User: The target is an acetyltransferase (GNAT) domain-containing protein from Actinomycetes.

Target sequence: MADALVRPAGPDDAPILARLQIGIWQQAYPDLLPAAALLADPQVQAEVWAARVSAGGAVLLAFEGTEPVGLASTDPDPDDRGQGQVELLHVLPRWSRRGHGGRLLGAAAAELRKSGATRGTWWAPETDESVQQFLLGVGWAADGGRRVLDTSERTFTEIRYSGNLDLILL

Starting minibinder: SEAEKALEKVARKLLENLREAMKEYKESGGGEDEIGKIFSAIQSLRMVVYRNPELREELEEIIEEFKAS

The two are predicted to dock like this:
């Protein structure tokens, strides 16, 4: 296998980050979002990522050799220094089960610990069993947080998971 | 900082886009394409407003107004 690597993202990575994020949305919310609508604005997503990368926090890319295969984005909680949020963590399905998810989360947790956090949170779609099992596997659990977008035609629910940044399986 | 100004600029642009998408959704009678635009705008905004309490509150107010109408 080519070398597996996790590194900080730079501004030139914004298009790759945008493409990976669209894959996350398609995987997490396939019944809610038409794929064409998500793909219509890759430039907007790249502008979002360029700004996000420039702002600091931990934006990380995972590679298999030279191929980008996953991302993580985290930020310390501005209102509680003991907590940090995993904004996104995604590995493309073709590259799953090769340890990239664990390497990304481990690196993200280390960055959040540097900022003073001891606990992390992640909002997982209620319908995404794969993400939920991953979070349980590292020792995190649903903590009662819920947020709902109800558009009268569709309901989209996210469940908050939280746990210690000293991860069990890493 | 310059990075915080960049996030704020993108966030304000996305908030305008979100308001337009919500208006289109109500004018269309609830089409799936408009739902997709609203959802993607909200998810993008959550990443860029996280450090800005004023913009976080604005985003949540817009979401609540949309749900109530």
């Amino acid at each position: 296998m080519a070398d597996a690597l996790v590194r900080p993202a730079g501004p030139d990575d914004a298009p790759i980050l945008a493409r990976l994020q669209i894959g996350i949305w398609q995987q997490a919310y396939p019944d809610l979002l038409p794929a064409a609508a998500l793909l219509a604005d890759p430039q907007v997503q790249a502008e979002v990522w360029a700004a996000r990368v420039s702002a600091g926090g931990a934006v990380l890319l995972a590679f298999e050799g030279t191929e980008p295969v996953g991302l993580a984005s985290t930020d310390p909680d501005p209102d509680d220094r003991g907590q940090g949020q995993v904004e996104l963590l995604h590995v493309l399905p073709r590259w799953s089960r090769r340890g990239h998810g664990g390497r990304l989360l481990g690196a993200a947790a280390a960055e959040l610990r540097k900022s003073g956090a001891t606990r992390g949170t992640w909002w997982a779609p209620e319908t995404d069993e794969s993400v939920q099992q991953f979070l349980l596997g590292v020792g995190w659990a649903a903590d009662g947080g819920r947020r709902v977008l109800d558009t009268s035609e569709r309901t989209f629910t996210e469940i908050r998971y939280s746990g210690n940044l000293d991860l069990i399986l890493l | 900082s310059e990075a915080e100004k960049a996030l704020e600029k993108v966030a304000r642009k996305l908030l305008e886009n979100l308001r337009e998408a919500m208006k289109e959704y109500k004018e269309s009678g609830g089409g799936e394409d408009e739902i997709g635009k609203i959802f993607s705008a909200i998810q993008s905004l959550r990443m860029v407003v996280y450090r800005n309490p004023e913009l976080r509150e604005e985003l949540e107010e817009i979401i609540e107004e949309f749900k109530a109408s």

Expert: All structures and binding effects here are predictions from modelled interfaces, not measurements.

User: Is the binder worse after R46Q than the starting design is?

Expert: Yes, it is predicted to bind much worse. Arg46, in the binder's second helix, lies against target Arg147 despite their shared positive charge. Glutamine replaces that pairing with a hydrogen bond, which looks favorable, but the binder's Val10 and Ser44 lose packing elsewhere. Arginine's long side chain may matter more than the repulsion.

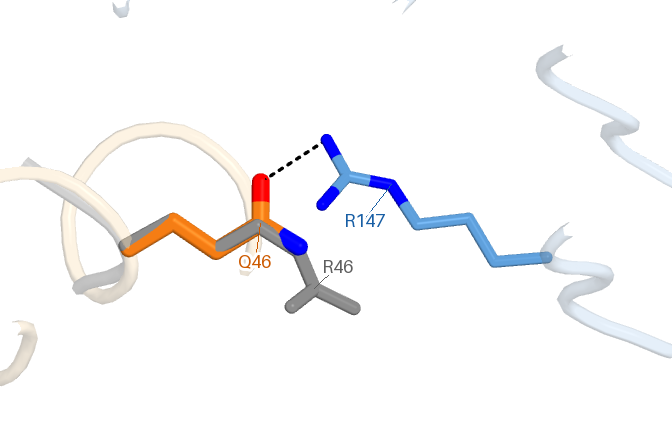
R46Q beside target Arg147, with the old side chain gray, the new one orange and target residues blue. In every panel, a dashed line is a polar contact in that particular model; some don't hold up in repeat predictions, and the text doesn't count them.

User: Could L7N weaken the interaction with the target?

Expert: Yes, it likely weakens it. Leu7, in the binder's first helix, rests on target Ala51 and Ala55. Asparagine only grazes them and Arg52, so a small, polar side chain seems a poor cover for this nonpolar patch.

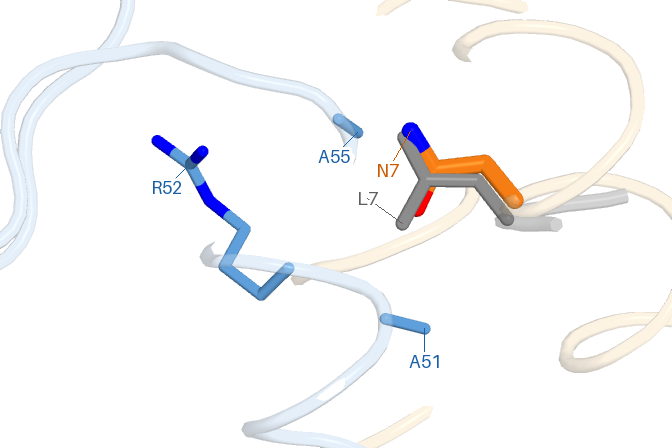
L7N with target Ala51, Arg52 and Ala55.

User: So if I introduce R51K, does binding go down?

Expert: No, predicted binding holds steady. Arg51, in the loop after the binder's second helix, hydrogen-bonds to the backbone of target Ala55 and forms a salt bridge with Asp75. Lysine keeps only the backbone bond, but binder Tyr50 shifts to hydrogen-bond with Asp75, perhaps compensating. The starting design remains the current lead.

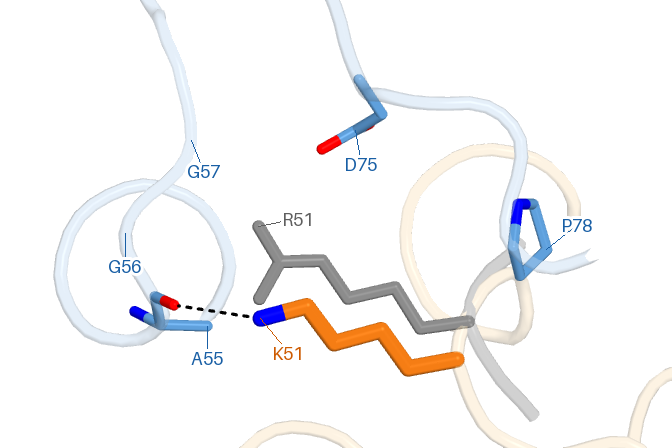
R51K with target Ala55, Asp75 and nearby residues.

User: What does A3Q do to affinity for the target?

Expert: Nothing meaningful in the prediction. Ala3, near the binder's N-terminus, touches target Ala55. Glutamine preserves that contact and also reaches Ser54, too little apparently to displace the current lead.

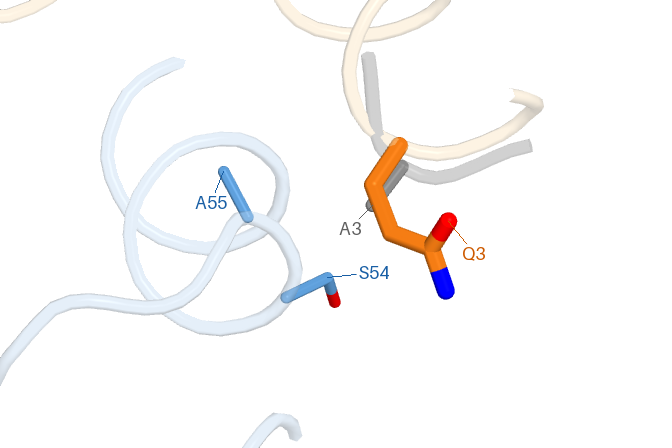
A3Q with target Ser54 and Ala55.

User: Which direction does affinity move with E32I?

Expert: Sharply downward, by prediction. Glu32, early in the binder's second helix, forms a salt bridge with target Arg154, which uncharged isoleucine cannot make. This candidate cannot be placed reliably on the target, so its contacts are unknown and the lost charge pair is only a plausible cause.

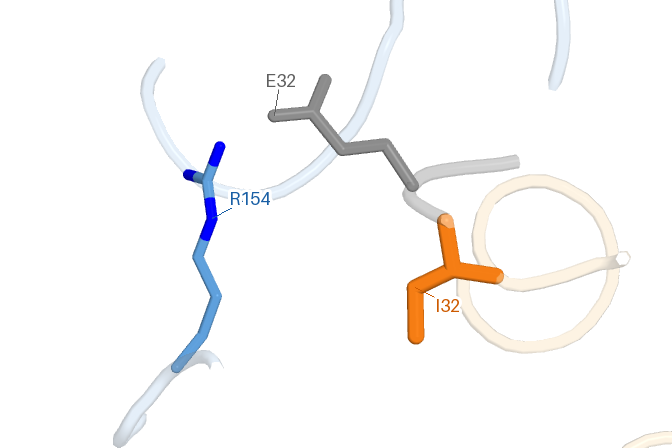
E32I laid onto the earlier design's pose, beside target Arg154.

User: Suppose R46Y were introduced. What would happen to binding?

Expert: It would probably weaken greatly. The model finds no dependable binding arrangement once tyrosine replaces the arginine beside target Arg147. Both glutamine and tyrosine remove the charge repulsion and both fare badly, suggesting that arginine's reach or flexibility suits this spot.

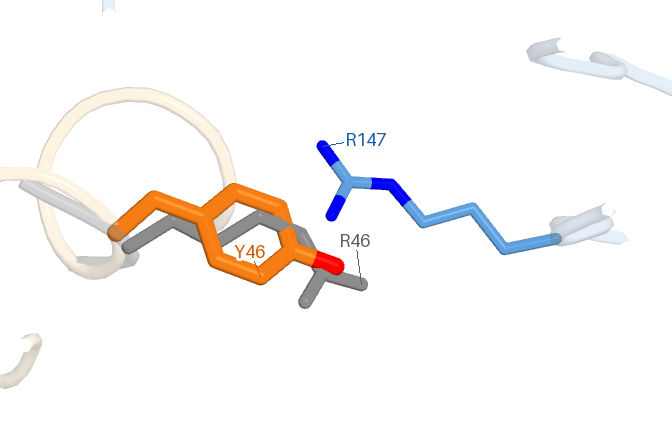
R46Y superimposed on the earlier design's pose, beside target Arg147.

User: Is the binder worse after Q43M than the current lead is?

Expert: No, it should bind about the same. Gln43, in the middle of the binder's second helix, leans against target Trp25, and methionine does too. A flexible side chain of similar size seems sufficient, polar or not. Gln43 stays.

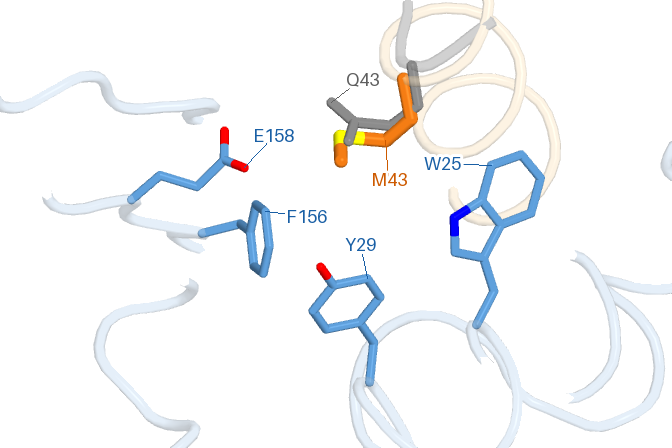
Q43M with target Trp25, Tyr29, Phe156 and Glu158.

User: Could L14F weaken the interaction?

Expert: Yes, it likely weakens it severely. Leu14, in the binder's first helix, makes a hydrophobic contact with target Val48. With phenylalanine, the modelled complex is too uncertain to interpret. The rigid ring may be too bulky for the space leucine fills.

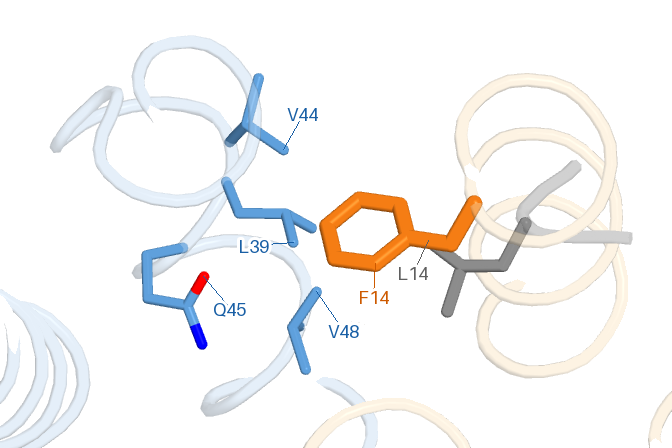
L14F with target Leu39, Val44, Gln45 and Val48.

User: If I introduce A3M, does binding go down?

Expert: Yes, predicted binding drops. Methionine touches target Ser54 instead of Ala55, and the binder's Val10, Leu14 and Ser44 lose their packing against target Ala51 and Val48. Glutamine kept the Ala55 contact and was tolerated, so the trouble may be a less snug first helix rather than length alone.

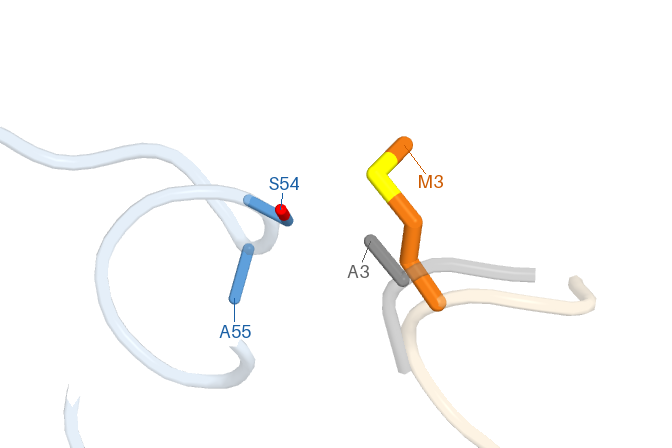
A3M with target Ser54 and Ala55.

User: What does Q43Y do to affinity?

Expert: It lowers the computed affinity. Tyrosine still lies against target Trp25, as glutamine and methionine do, so the contacts don't explain the loss. A stiff ring may fit less comfortably than either flexible chain.

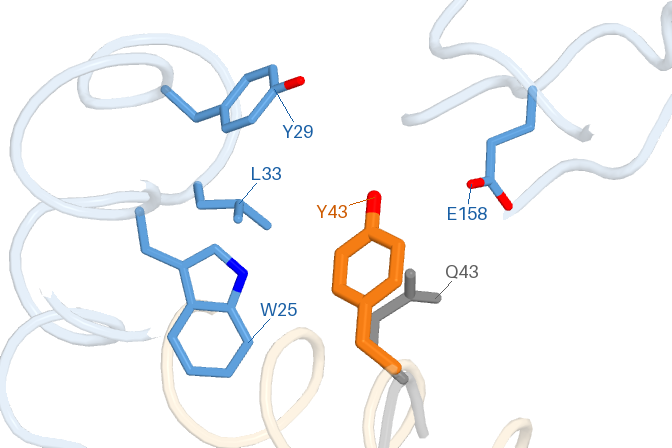
Q43Y with target Trp25, Tyr29, Leu33 and Glu158.

User: Which way does affinity move with G36L?

Expert: Downward, in the model. Gly36, in the binder's second helix, is only just within reach of target Leu33. Leucine contacts both Leu32 and Leu33 on the target, but binder Phe39 loses its own contact with Leu33. The added side chain seems to compete with a well-placed neighbor.

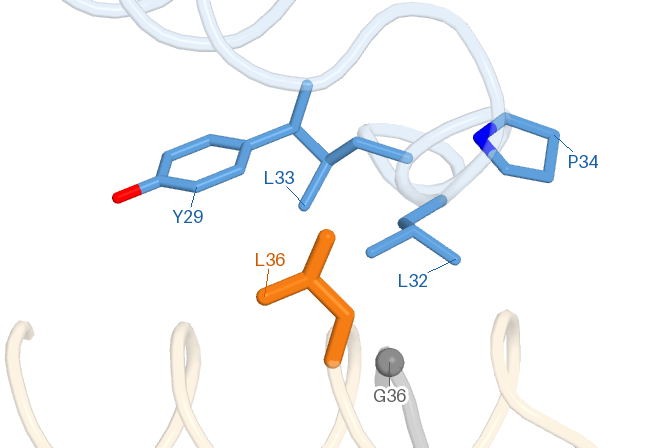
G36L with target Tyr29, Leu32, Leu33 and Pro34.

User: Suppose K67N were introduced. What would happen?

Expert: Binding would likely improve greatly. Lys67, near the end of the binder's third helix, only brushes target Val148 and Asp150. Asparagine hydrogen-bonds to the backbone of both and nestles against Leu149 and Asp150, while binder Ile38 also gains contact with Leu149. A short amide appears well matched to this strand's exposed backbone. This candidate becomes the current lead.

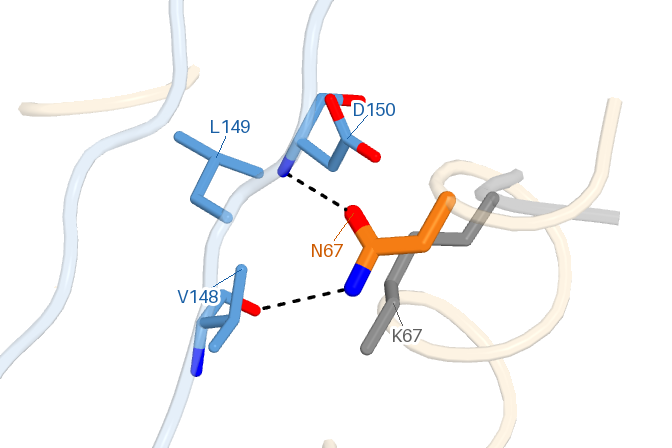
K67N with target Val148, Leu149 and Asp150.

User: Is the binder worse after Y50N than the current lead is?

Expert: No, it is predicted to bind better. Tyr50, in the binder loop after the second helix, spreads across target Asp75 through Pro78 and Gln85. Asparagine trades that packing for a hydrogen bond to Gln85. Elsewhere, binder Ile35 meets target Phe156, and the backbone of binder Met47 bonds to target Arg52. This largely polar surface may prefer a small polar partner to a broad ring. The current lead now carries K67N and Y50N.

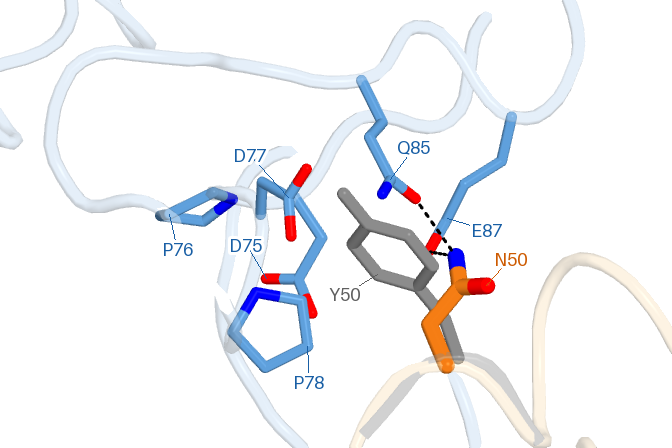
Y50N with target Asp75 through Pro78, Gln85 and Glu87.

User: Could M47P weaken the interaction?

Expert: Yes, it likely weakens it a great deal. Met47, late in the binder's second helix, contacts target Trp49, Arg52 and Glu87. Proline touches only Glu87 and Leu88, and the backbone bond to Arg52 disappears. The binder shifts, breaking the salt bridge from its Lys13 to target Glu47 and the hydrogen bonds from its Gln43 and Ser44 to target Trp25 and Gln45. Proline lacks methionine's reach and probably distorts the helix too.

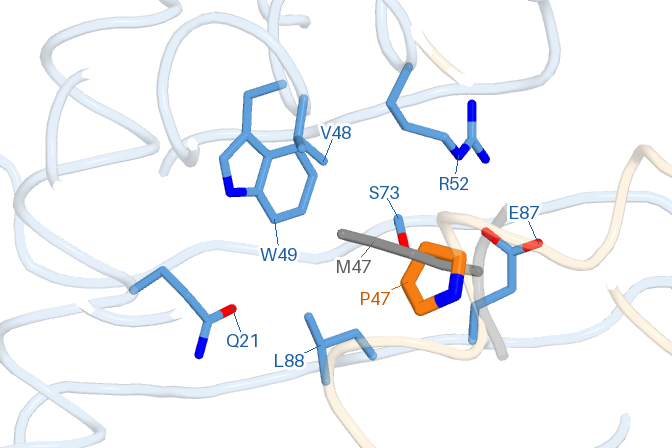
M47P with target Trp49, Arg52, Glu87, Leu88 and nearby residues.

User: If I introduce I35W, does binding go down?

Expert: No, predicted binding goes up. Ile35, in the binder's second helix, touches only target Phe156. Tryptophan spans target Leu149, Arg154 and Phe156 and hydrogen-bonds to the backbone of Leu32. Binder Tyr25 gains bonds to target Thr151 and Glu153, and the backbone of binder Gly30 bonds to Arg154, although Ile38 and Met47 give up some contacts. There seems to be room here for a large ring with a hydrogen-bond donor. I35W joins the current lead.

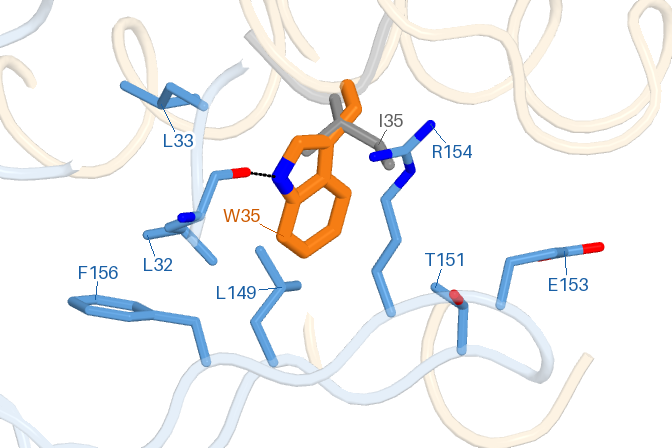
I35W with target Leu32, Leu149, Arg154, Phe156 and nearby residues.

User: What does I42V do to affinity?

Expert: Nothing meaningful; predicted affinity holds steady. Ile42, in the binder's second helix, sits against target Leu149, which the shorter valine hardly reaches. Binder Ile38 picks up contact with Leu149, possibly making up the difference, and losing the bond between binder Gln43 and target Trp25 has no evident cost. Ile42 stays.

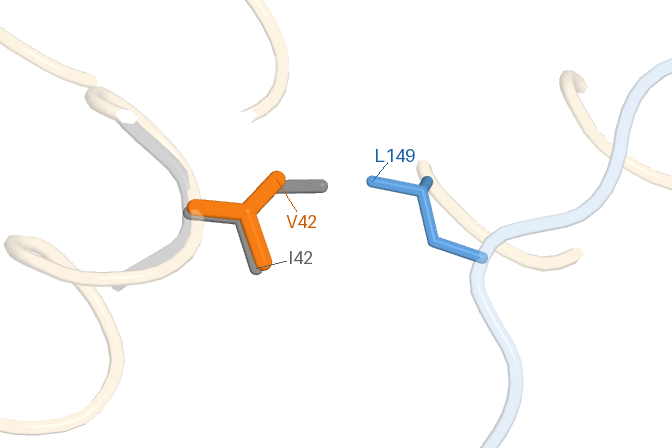
I42V beside target Leu149.

User: Which design comes out best, and what does this target want from a binder?

Expert: The best carries I35W, Y50N and K67N. It has a confidently modelled interface and is predicted to bind far better than the starting design.

Final sequence: SEAEKALEKVARKLLENLREAMKEYKESGGGEDEWGKIFSAIQSLRMVVNRNPELREELEEIIEEFNAS

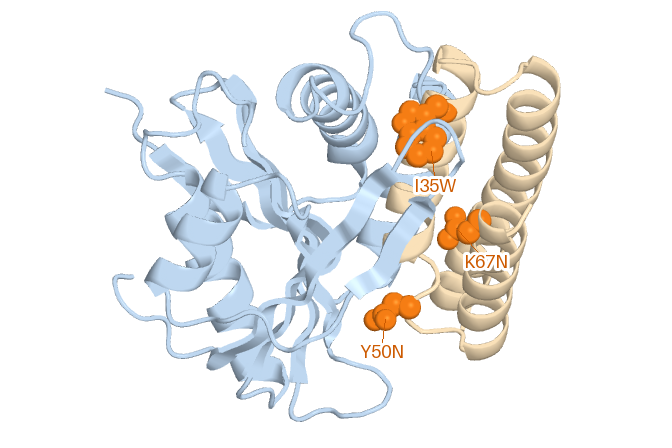
The whole final complex, with the target pale blue, the binder pale orange and side chains that differ from the start as orange spheres.

The predictions favor aliphatic side chains along the binder's first helix, with Leu7, Val10 and Leu14 covering the target's Val48, Ala51 and Ala55. On the second helix, they favor a large aromatic at 35, with Phe39 nearby and glycine at 36, against the target's Leu33, Leu149 and Phe156. Flexible chains suit the rest of that face: glutamine or methionine at 43 by target Trp25, arginine at 46 by Arg147, and methionine at 47 by Trp49. Short amides are favored at binder positions 50 and 67, bonding to target Gln85 and the backbone of Val148 and Asp150. Glutamate is preferred to isoleucine at 32, although in the final model it touches target Pro34 instead of pairing with Arg154.

The binder has some latitude, tolerating glutamine at 3, valine at 42 and lysine at 51. The predictions argue against methionine at 3, asparagine at 7, aromatic rings at 14, 43 or 46, added bulk at 36, proline at 47, and replacing Arg46 merely because it faces another positive charge.